Fitting a minibinder to an iron-containing redox enzyme family protein

A largely hydrophobic, helical surface fringed with polar and charged groups poses a double problem. A binder must cover the nonpolar side chains without crowding them, and replace the hydrogen bonds to water that any buried polar group gives up. Here the surface belongs to an iron-containing redox enzyme family protein from Nissabacter sp. SGAir0207, possibly a single domain of it. All structures and outcomes below are computed with a structural model, and none has been verified by measurement.

Target sequence: MAINLWHFPLYERLVTGAITKGEIIGFAIEYYHLVKMSAAIVSSSLSHNVSPAVRKELTKLFIEEYNHDEMMAECLSAVGIPESELLKRNPLPATFSANASLAVYARQHPLSFYSSLFLFETPSHEFNAALLQACKDKGLPEKFYKPILKHSDINEDGDHDLITLNLLKETPAISAEEQHTILVNVCNIIELLHKEDRQIVAHYADSDVPASSLSYSGLEAY

Starting binder, 63 residues in three helices: MTRKERIREILKAFKDAGAYSRNTAELIVLLFDFLEGKDLNEDSLKEAKKEANEILKEIEEEE

Folding the sequences together gives this model.
């Protein structure tokens, strides 16, 4: 299998044709929550005293990412979910935890943040073709999926892998303890993204417009 | 343990947990290159991706 995300349950369901309409919309809802914090997260990484080359790369990333939440809100409006409802929805726990971890790394452990950006590279043409076909098969409107596919089709060069490369190559030598910390932190992000994938499958499977998160009775009292 | 054996152990652990992907393997190899002090450029990134895919192919063939 030559796709970027094989063995992740949601993406396996996409490429095999098993994915549901609710899972596609649910992925878009969770992606909205993920990218809503992108500008703030990247902005915090710019607060460090970094080289001009690193600052240039992070500035490019900020400009590229600052309005992806608006794009996703427009896509979701096309399937009956206005942004006012998105703002009321809670992200799934793994979606929140992945964002919180990225925010902490951007502020406190930049190399872990830079490395984690690699995980968000543009999907392959094969993946995008499967997404297009699944959206058509499920009767999703063009206003929902065309902006998503256009954005992911803009740059096959894997800009996020190049951003990570450029950020890492400007970094001076690090201690063995720091090397271990980066690997642990990146592995934690990978596990959170996989957990998010499982939560999307479990939560959104057969719902046209599901609640974004389960109600926890203790949390509702607050 | 060799570099390749260390990378394989990490990737098999992710595969057994169901958290296994090409991007994961590529990042792990790139990080090993970085941590070993290798020069990082677009050619070395291409080689890291190639190495990752070779290791993934070997792991899949063992199954």
């Amino acid at each position: 299998m030559a796709i970027n995300l094989w063995h992740f349950p949601l993406y396996e369901r996409l490429v095999t044709g098993a994915i549901t309409k609710g899972e596609i919309i649910g992925f878009a809802i969770e992606y909205y929550h993920l990218v809503k914090m992108s500008a703030a997260i990247v902005s915090s990484s710019l607060s460090h005293n970094v080289s001009p080359a690193v600052r240039k790369e992070l500035t490019k990333l900020f400009i590229e990412e600052y309005n992806h939440d608006e794009m996703m809100a427009e896509c979701l409006s096309a399937v009956g979910i206005p942004e006012s409802e998105l703002l009321k929805r809670n992200p799934l726990p793994a979606t929140f935890s992945a964002n919180a971890s990225l925010a902490v790394y951007a502020r406190q452990h930049p190399l872990s943040f830079y490395s984690s950006l690699f995980l968000f590279e543009t999907p392959s043409h094969e993946f995008n073709a499967a997404l297009l076909q699944a959206c058509k098969d499920k009767g999703l409107p063009e206003k929902f999926y065309k902006p998503i596919l256009k954005h992911s089709d803009i740059n096959e060069d894997g800009d996020h892998d190049l951003i990570t490369l450029n950020l890492l190559k400007e970094t001076p030598a690090i201690s063995a303890e720091e090397q271990h910390t980066i690997l642990v932190n990146v592995c934690n992000i990978i596990e959170l993204l996989h957990k998010e994938d499982r939560q999307i499958v479990a939560h959104y499977a057969d719902s046209d417009v599901p609640a974004s998160s389960l109600s926890y009775s203790g949390l509702e009292a607050y | 343990m060799t570099r390749k054996e260390r990378i394989r152990e990490i990737l098999k652990a992710f595969k057994d947990a169901g958290a296994y992907s090409r991007n994961t393997a590529e990042l792990i190899v790139l990080l090993f290159d970085f941590l070993e002090g290798k020069d990082l450029n677009e050619d070395s990134l291409k080689e890291a991706k190639k190495e990752a895919n070779e290791i993934l192919k070997e792991i899949e063939e063992e199954e």

Each candidate adds mutations to the baseline, the best binder so far, and is compared with it.

The first candidate combines Phe14→Ala and Leu31→Gly. Phe14, in helix 1, rests on target Cys187 and Ile190, while Leu31, in helix 2, lies against target Ser115, Ile182, Leu183 and Val186. The candidate is predicted to perform far worse than the baseline, and no reliable binding position emerges. Both mutations strip away hydrophobic surface, and glycine may also destabilize the helix.

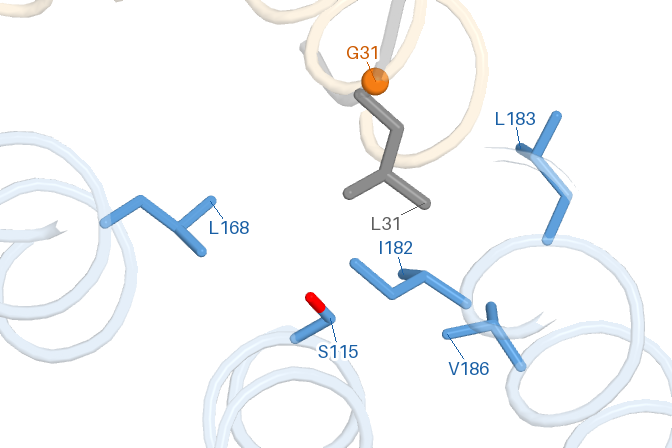
Leu31→Gly laid onto the baseline pose near target Ile182, Leu183 and Val186, with the old side chain gray, the new one orange and target residues blue. Each close-up shows one of several predicted models, with close polar atoms joined by dashes; the text counts only contacts that most of the models share.

Next come two loop mutations, Ser21→Phe and Asn41→Val. Ser21 touches target Phe8, and Asn41 only grazes target Leu165. Predicted affinity stands below that of the baseline, with the binder's placement uncertain. Phenylalanine may be too bulky here, or valine may distort its loop, but there are no dependable contacts to tell which.

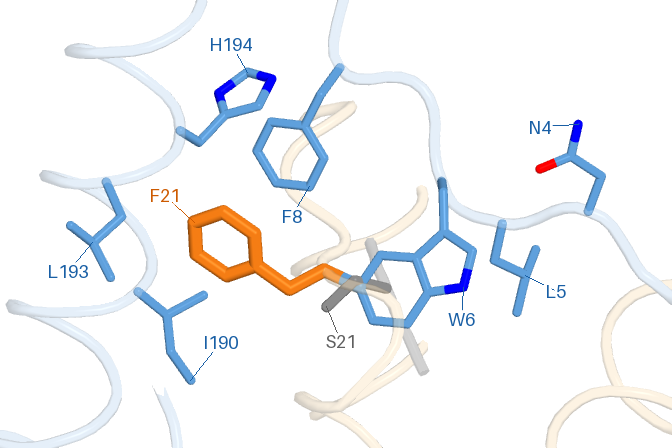
Ser21→Phe near target Trp6, Phe8 and His194.

Ala19→Ser and Phe34→Tyr each add a hydroxyl. Ala19, in a loop, meets target His194; Phe34, in helix 2, meets target Leu168 and Thr171. The probable result is a large improvement, and this candidate becomes the baseline. Ser19 stays against His194. Tyr34 contacts target Leu111 and Leu168 and hydrogen-bonds to the backbone of target Thr171 and Pro172, while binder Asn23 loses its bond to target Glu121. Tyrosine plausibly suits a spot where nonpolar surface meets exposed backbone, though Ser19 may share the credit.

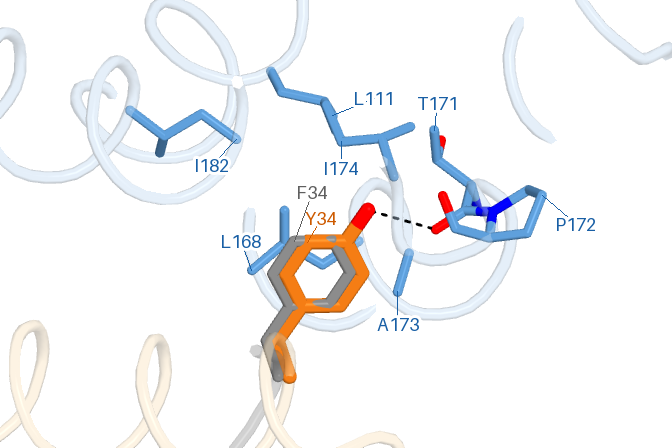
Phe34→Tyr near target Leu168, Thr171 and Pro172.

Leu27→Met and Leu31→Lys both alter helix 2. Leu27 nestles among target Ser115, Phe118, Leu119 and Val186, and Leu31 shares Ser115 and Val186 while also touching target Leu183. The complex is predicted to be far looser than with the baseline, and the model cannot place the binder reliably. Burying a lysine charge among nonpolar groups is a likely cost, although methionine may contribute.

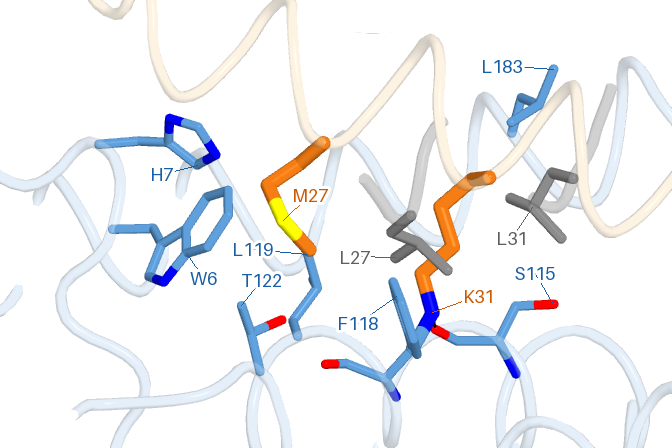
Leu27→Met and Leu31→Lys near target Ser115, Phe118, Leu119 and Leu183.

Glu26→Tyr and Leu40→Trp introduce aromatic rings. Glu26, in helix 2, leans on target Phe118, and loop residue Leu40 covers target Leu165, Leu168 and Lys169. This candidate is expected to bind far worse, and it finds no convincing arrangement on the target. Either ring may need more room than is available.

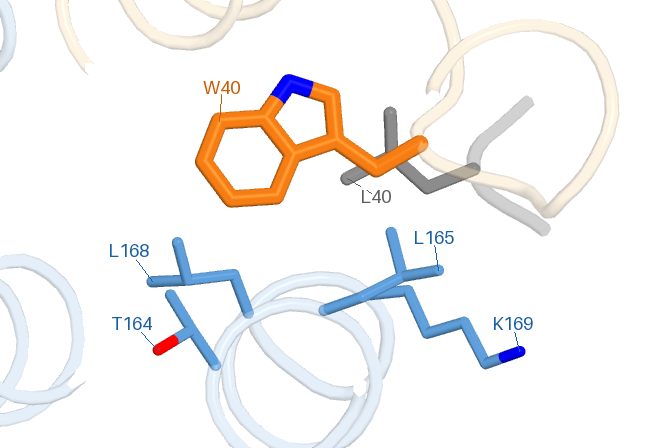
Leu40→Trp near target Leu165, Leu168 and Lys169.

Another candidate pairs Leu27→Met with Leu40→Ile, changing the leucines that cover target Phe118 and Leu119, and target Leu165 and Leu168, respectively. Its predicted performance is far below the baseline's, again without a trustworthy pose. Both replacements are hydrophobic, so shape may matter as much as greasiness. Methionine has now appeared in two poor candidates, but never alone.

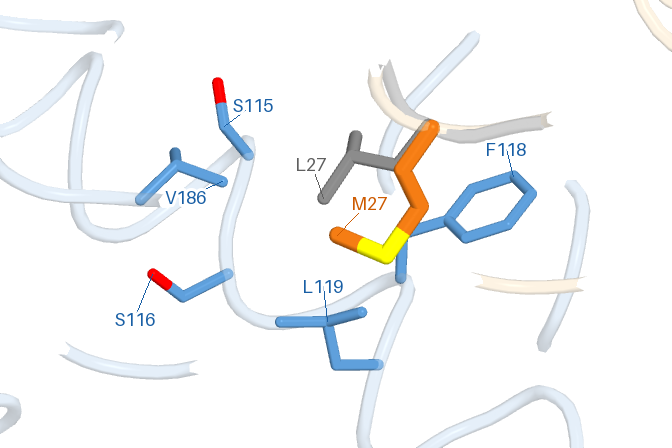
Leu27→Met laid onto the baseline pose near target Phe118, Leu119 and Val186.

Arg22→Glu reverses a charge at the start of helix 2, where the arginine lies against target Trp6. Computed affinity falls far below that of the baseline, and the binding position becomes uncertain. This mutation alone is responsible. Arginine can stack on an aromatic ring, whereas glutamate does so poorly and may be repelled by acidic target residues nearby, such as Glu126.

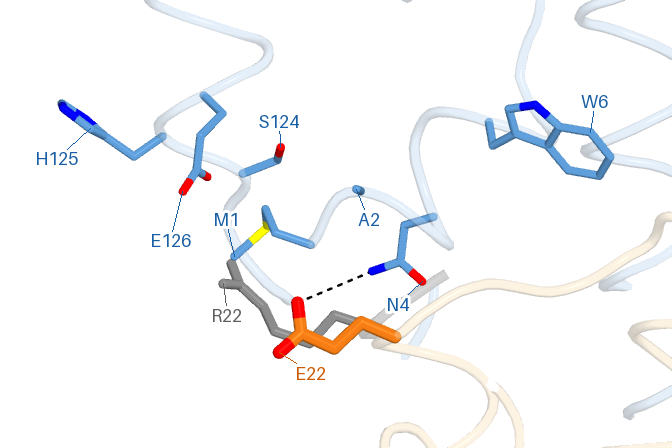
Arg22→Glu near target Asn4, Trp6 and Glu126.

Leu35→Phe enlarges a helix 2 residue that touches target Gln179 and Leu183. A large improvement is probable, and the mutation joins the baseline. Phe35 keeps those partners and reaches target Ile174 and Ile182, while binder Tyr34 also gains Ile174. The ring seems to fill the hydrophobic hollow more completely, outweighing contacts lost by binder Leu30 and Leu31 and the loss of Tyr34's bond to target Pro172.

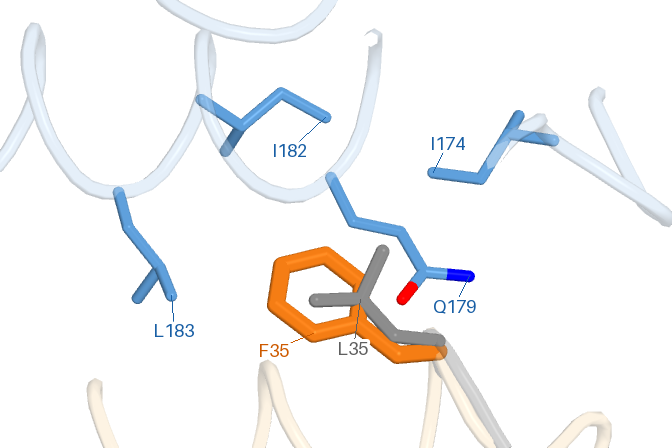
Leu35→Phe among target Ile174, Gln179, Ile182 and Leu183.

Tyr34→His is tried with Leu45→Arg. Tyr34 touches target Leu168, Thr171 and Ile174 and bonds to the Thr171 backbone; Leu45, in helix 3, touches target Asp161 and Leu165. The modelled complex is far looser than the baseline's. His34 hydrogen-bonds to Thr171 and the Leu168 backbone but loses Ile174. Arg45 forms a salt bridge with Asp161, while binder Lys49 loses its own. The new polar bonds may merely replace old ones, at the price of hydrophobic character.

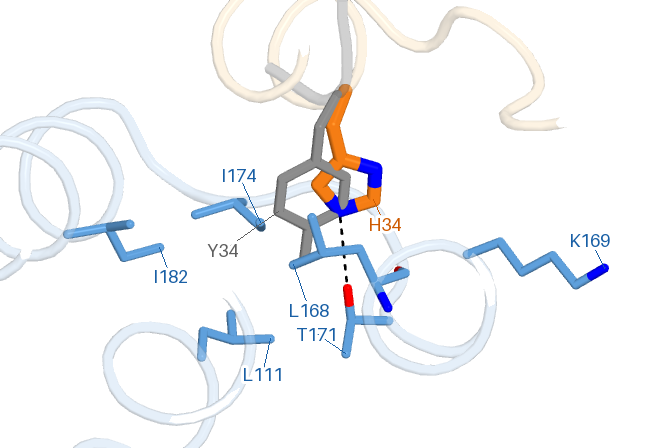
Tyr34→His near target Leu168, Thr171 and Ile174.

Lys57→Arg and Glu60→Asp preserve charge in helix 3, where the original residues just brush target Met1 and His7, respectively. The candidate is predicted to bind about as well as the baseline, which stays in place. Arg57 has no persistent partner, and Asp60 skims target Leu5. Such marginal contacts probably contribute little.

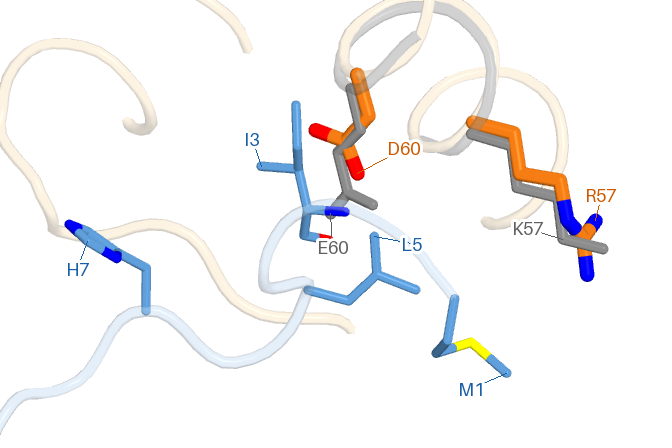
Lys57→Arg and Glu60→Asp near target Met1, Leu5 and His7.

Leu30→Ser comes with Asn41→Met. Leu30, in helix 2, rests against target Phe118, and Asn41 is at the edge of target Leu165. The model has this candidate performing far worse than the baseline and leaves its placement unresolved. Serine probably leaves Phe118 poorly covered, but the methionine cannot be cleared of blame.

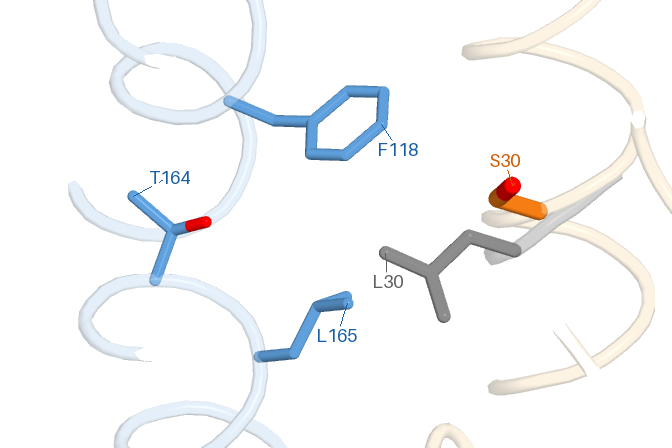
Leu30→Ser near target Phe118, Thr164 and Leu165.

Ser21→Asp and Thr24→Ser lie around the start of helix 2. In the current baseline, Ser21 contacts target Trp6 and Thr24 contacts target Ile190. Predicted affinity stands above that of the baseline, so both are carried forward. Asp21 touches target Phe8 and hydrogen-bonds to target His194, while Ser24 retains Ile190. Binder Gly18 and Tyr20 lose backbone bonds to target His194 and His7, respectively. The carboxylate may be a better partner for His194, though the two mutations are not tested separately.

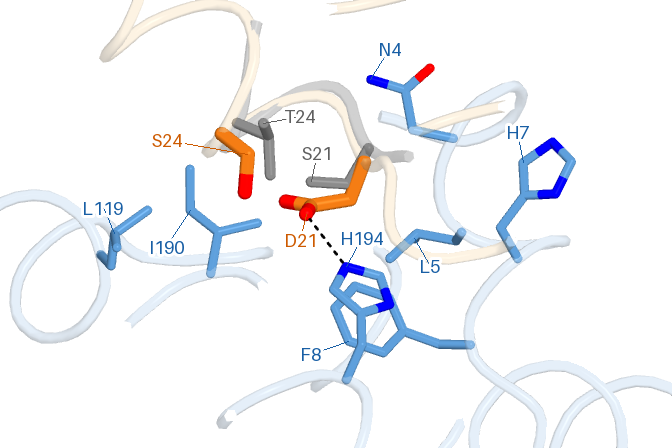
Ser21→Asp and Thr24→Ser near target Phe8, Ile190 and His194.

Ile10→Arg and Leu40→Asn replace hydrophobic residues with polar ones. Ile10, in helix 1, scarcely reaches target Cys187, whereas Leu40 spans target Leu165, Leu168 and Lys169. The prediction is a probable impairment. Arg10 settles against Cys187, but Asn40 keeps only Leu165. That reduced coverage is a plausible cause, as is a disturbance of the binder's own fold by arginine.

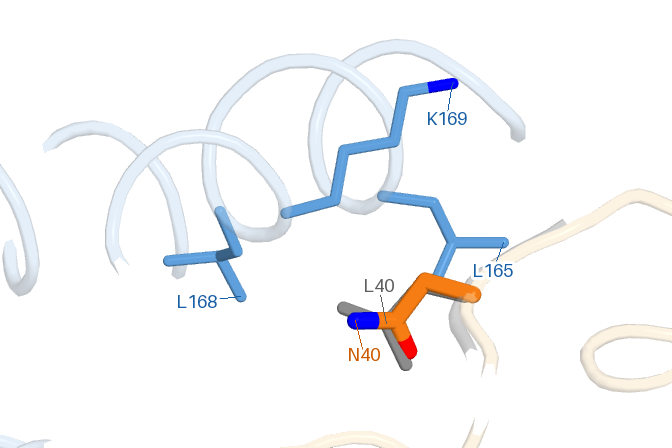
Leu40→Asn near target Leu165, Leu168 and Lys169.

Phe35→Leu restores the starting residue where the ring meets target Ile174, Gln179, Ile182 and Leu183. The complex is expected to be looser than with the baseline, so phenylalanine stays. Leu35 loses both isoleucines, binder Tyr34 loses Ile174, and other contacts shift. This supports the inference that the hollow needs the larger side chain.

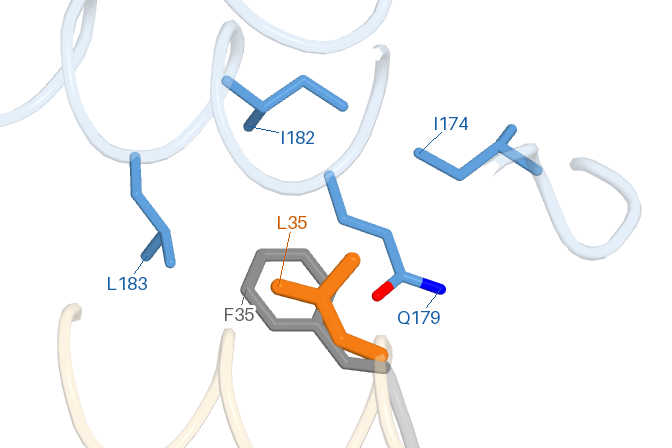
Phe35→Leu among target Ile174, Gln179, Ile182 and Leu183.

Leu27→Ile is combined with Lys49→Leu. Leu27 contacts target Ser115, Phe118, Leu119 and Val186, and Lys49, in helix 3, forms a salt bridge with target Asp161. The candidate binds far worse in the model. Ile27 loses Ser115 and Val186, Leu49 has no lasting partner, and binder Glu26 and Leu45 slip off Phe118. Isoleucine's branching close to the backbone may spoil the fit, and the missing salt bridge could matter too.

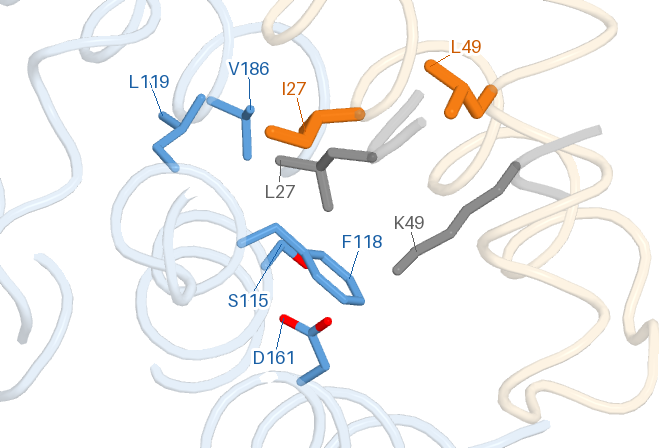
Leu27→Ile and Lys49→Leu near target Phe118, Leu119, Asp161 and Val186.

Glu42→Asp shortens a helix 3 side chain that lies along target Leu162. It is predicted to perform on par with the baseline and is not adopted. Asp42 makes only glancing contact with Leu162, suggesting that this interaction carries little weight.

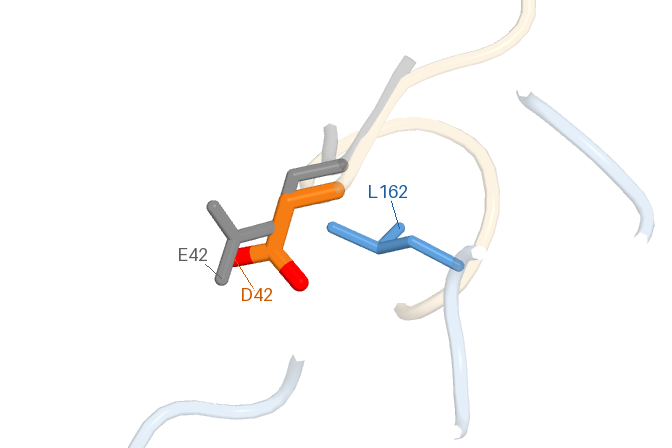
Glu42→Asp beside target Leu162.

Leu56→Phe enlarges a helix 3 residue that is faintly in touch with target Asn4. Computed affinity is level with that of the baseline, which is retained. Phe56 reaches target His7, and binder Asn23 gains target Trp6. These contacts bring no evident benefit, perhaps because they lie at the rim.

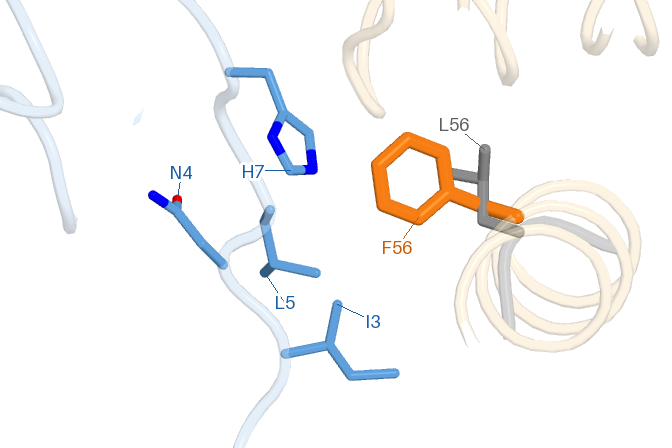
Leu56→Phe near target Asn4 and His7.

Glu42→Lys reverses the charge beside target Leu162. The prediction is a probable wash, and glutamate stays. Lys42 keeps the Leu162 contact and adds a salt bridge to target Asp159. If that ion pair is exposed, it may gain little over the hydration it replaces.

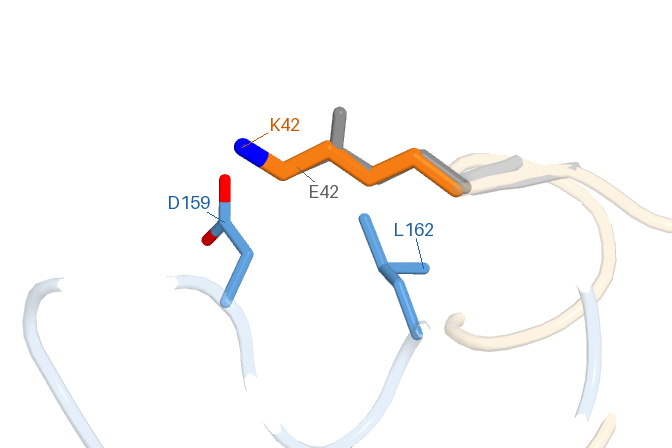
Glu42→Lys near target Asp159 and Leu162.

The best design overall carries Ala19→Ser, Ser21→Asp, Thr24→Ser, Phe34→Tyr and Leu35→Phe. It is predicted to bind far better than the starting design, with a confidently modelled interface.

Final binder: MTRKERIREILKAFKDAGSYDRNSAELIVLLFDYFEGKDLNEDSLKEAKKEANEILKEIEEEE

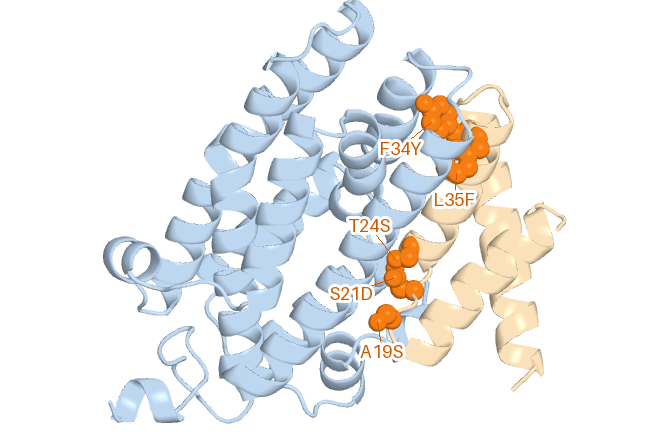
The final complex, with the target pale blue, the binder pale orange and side chains that differ from the start as orange spheres.

The predictions favor a closely fitted hydrophobic face on binder helix 2. Leu27, Leu30 and Leu31 cover the target surface around Phe118, Leu119 and Val186, flanked by binder Phe14, Leu40 and Leu45. Candidates that shrink, reshape or add polarity to these residues fare worse, although all involve paired mutations. The clearest preference is for phenylalanine over leucine at binder position 35, against target Ile174 and Ile182.

Around that core, the predictions favor Tyr34 bonding to the target's Thr171 backbone, and small polar residues, Ser19 and Asp21, beside target His194. They also favor keeping Arg22 and, less certainly, the salt bridge from Lys49 to target Asp161. The changes to avoid are glutamate at binder position 22 and, probably, buried charges or bulky rings where space is short. Binder positions 42, 56, 57 and 60 tolerate the mutations tried, but extra contacts there bring no predicted gain.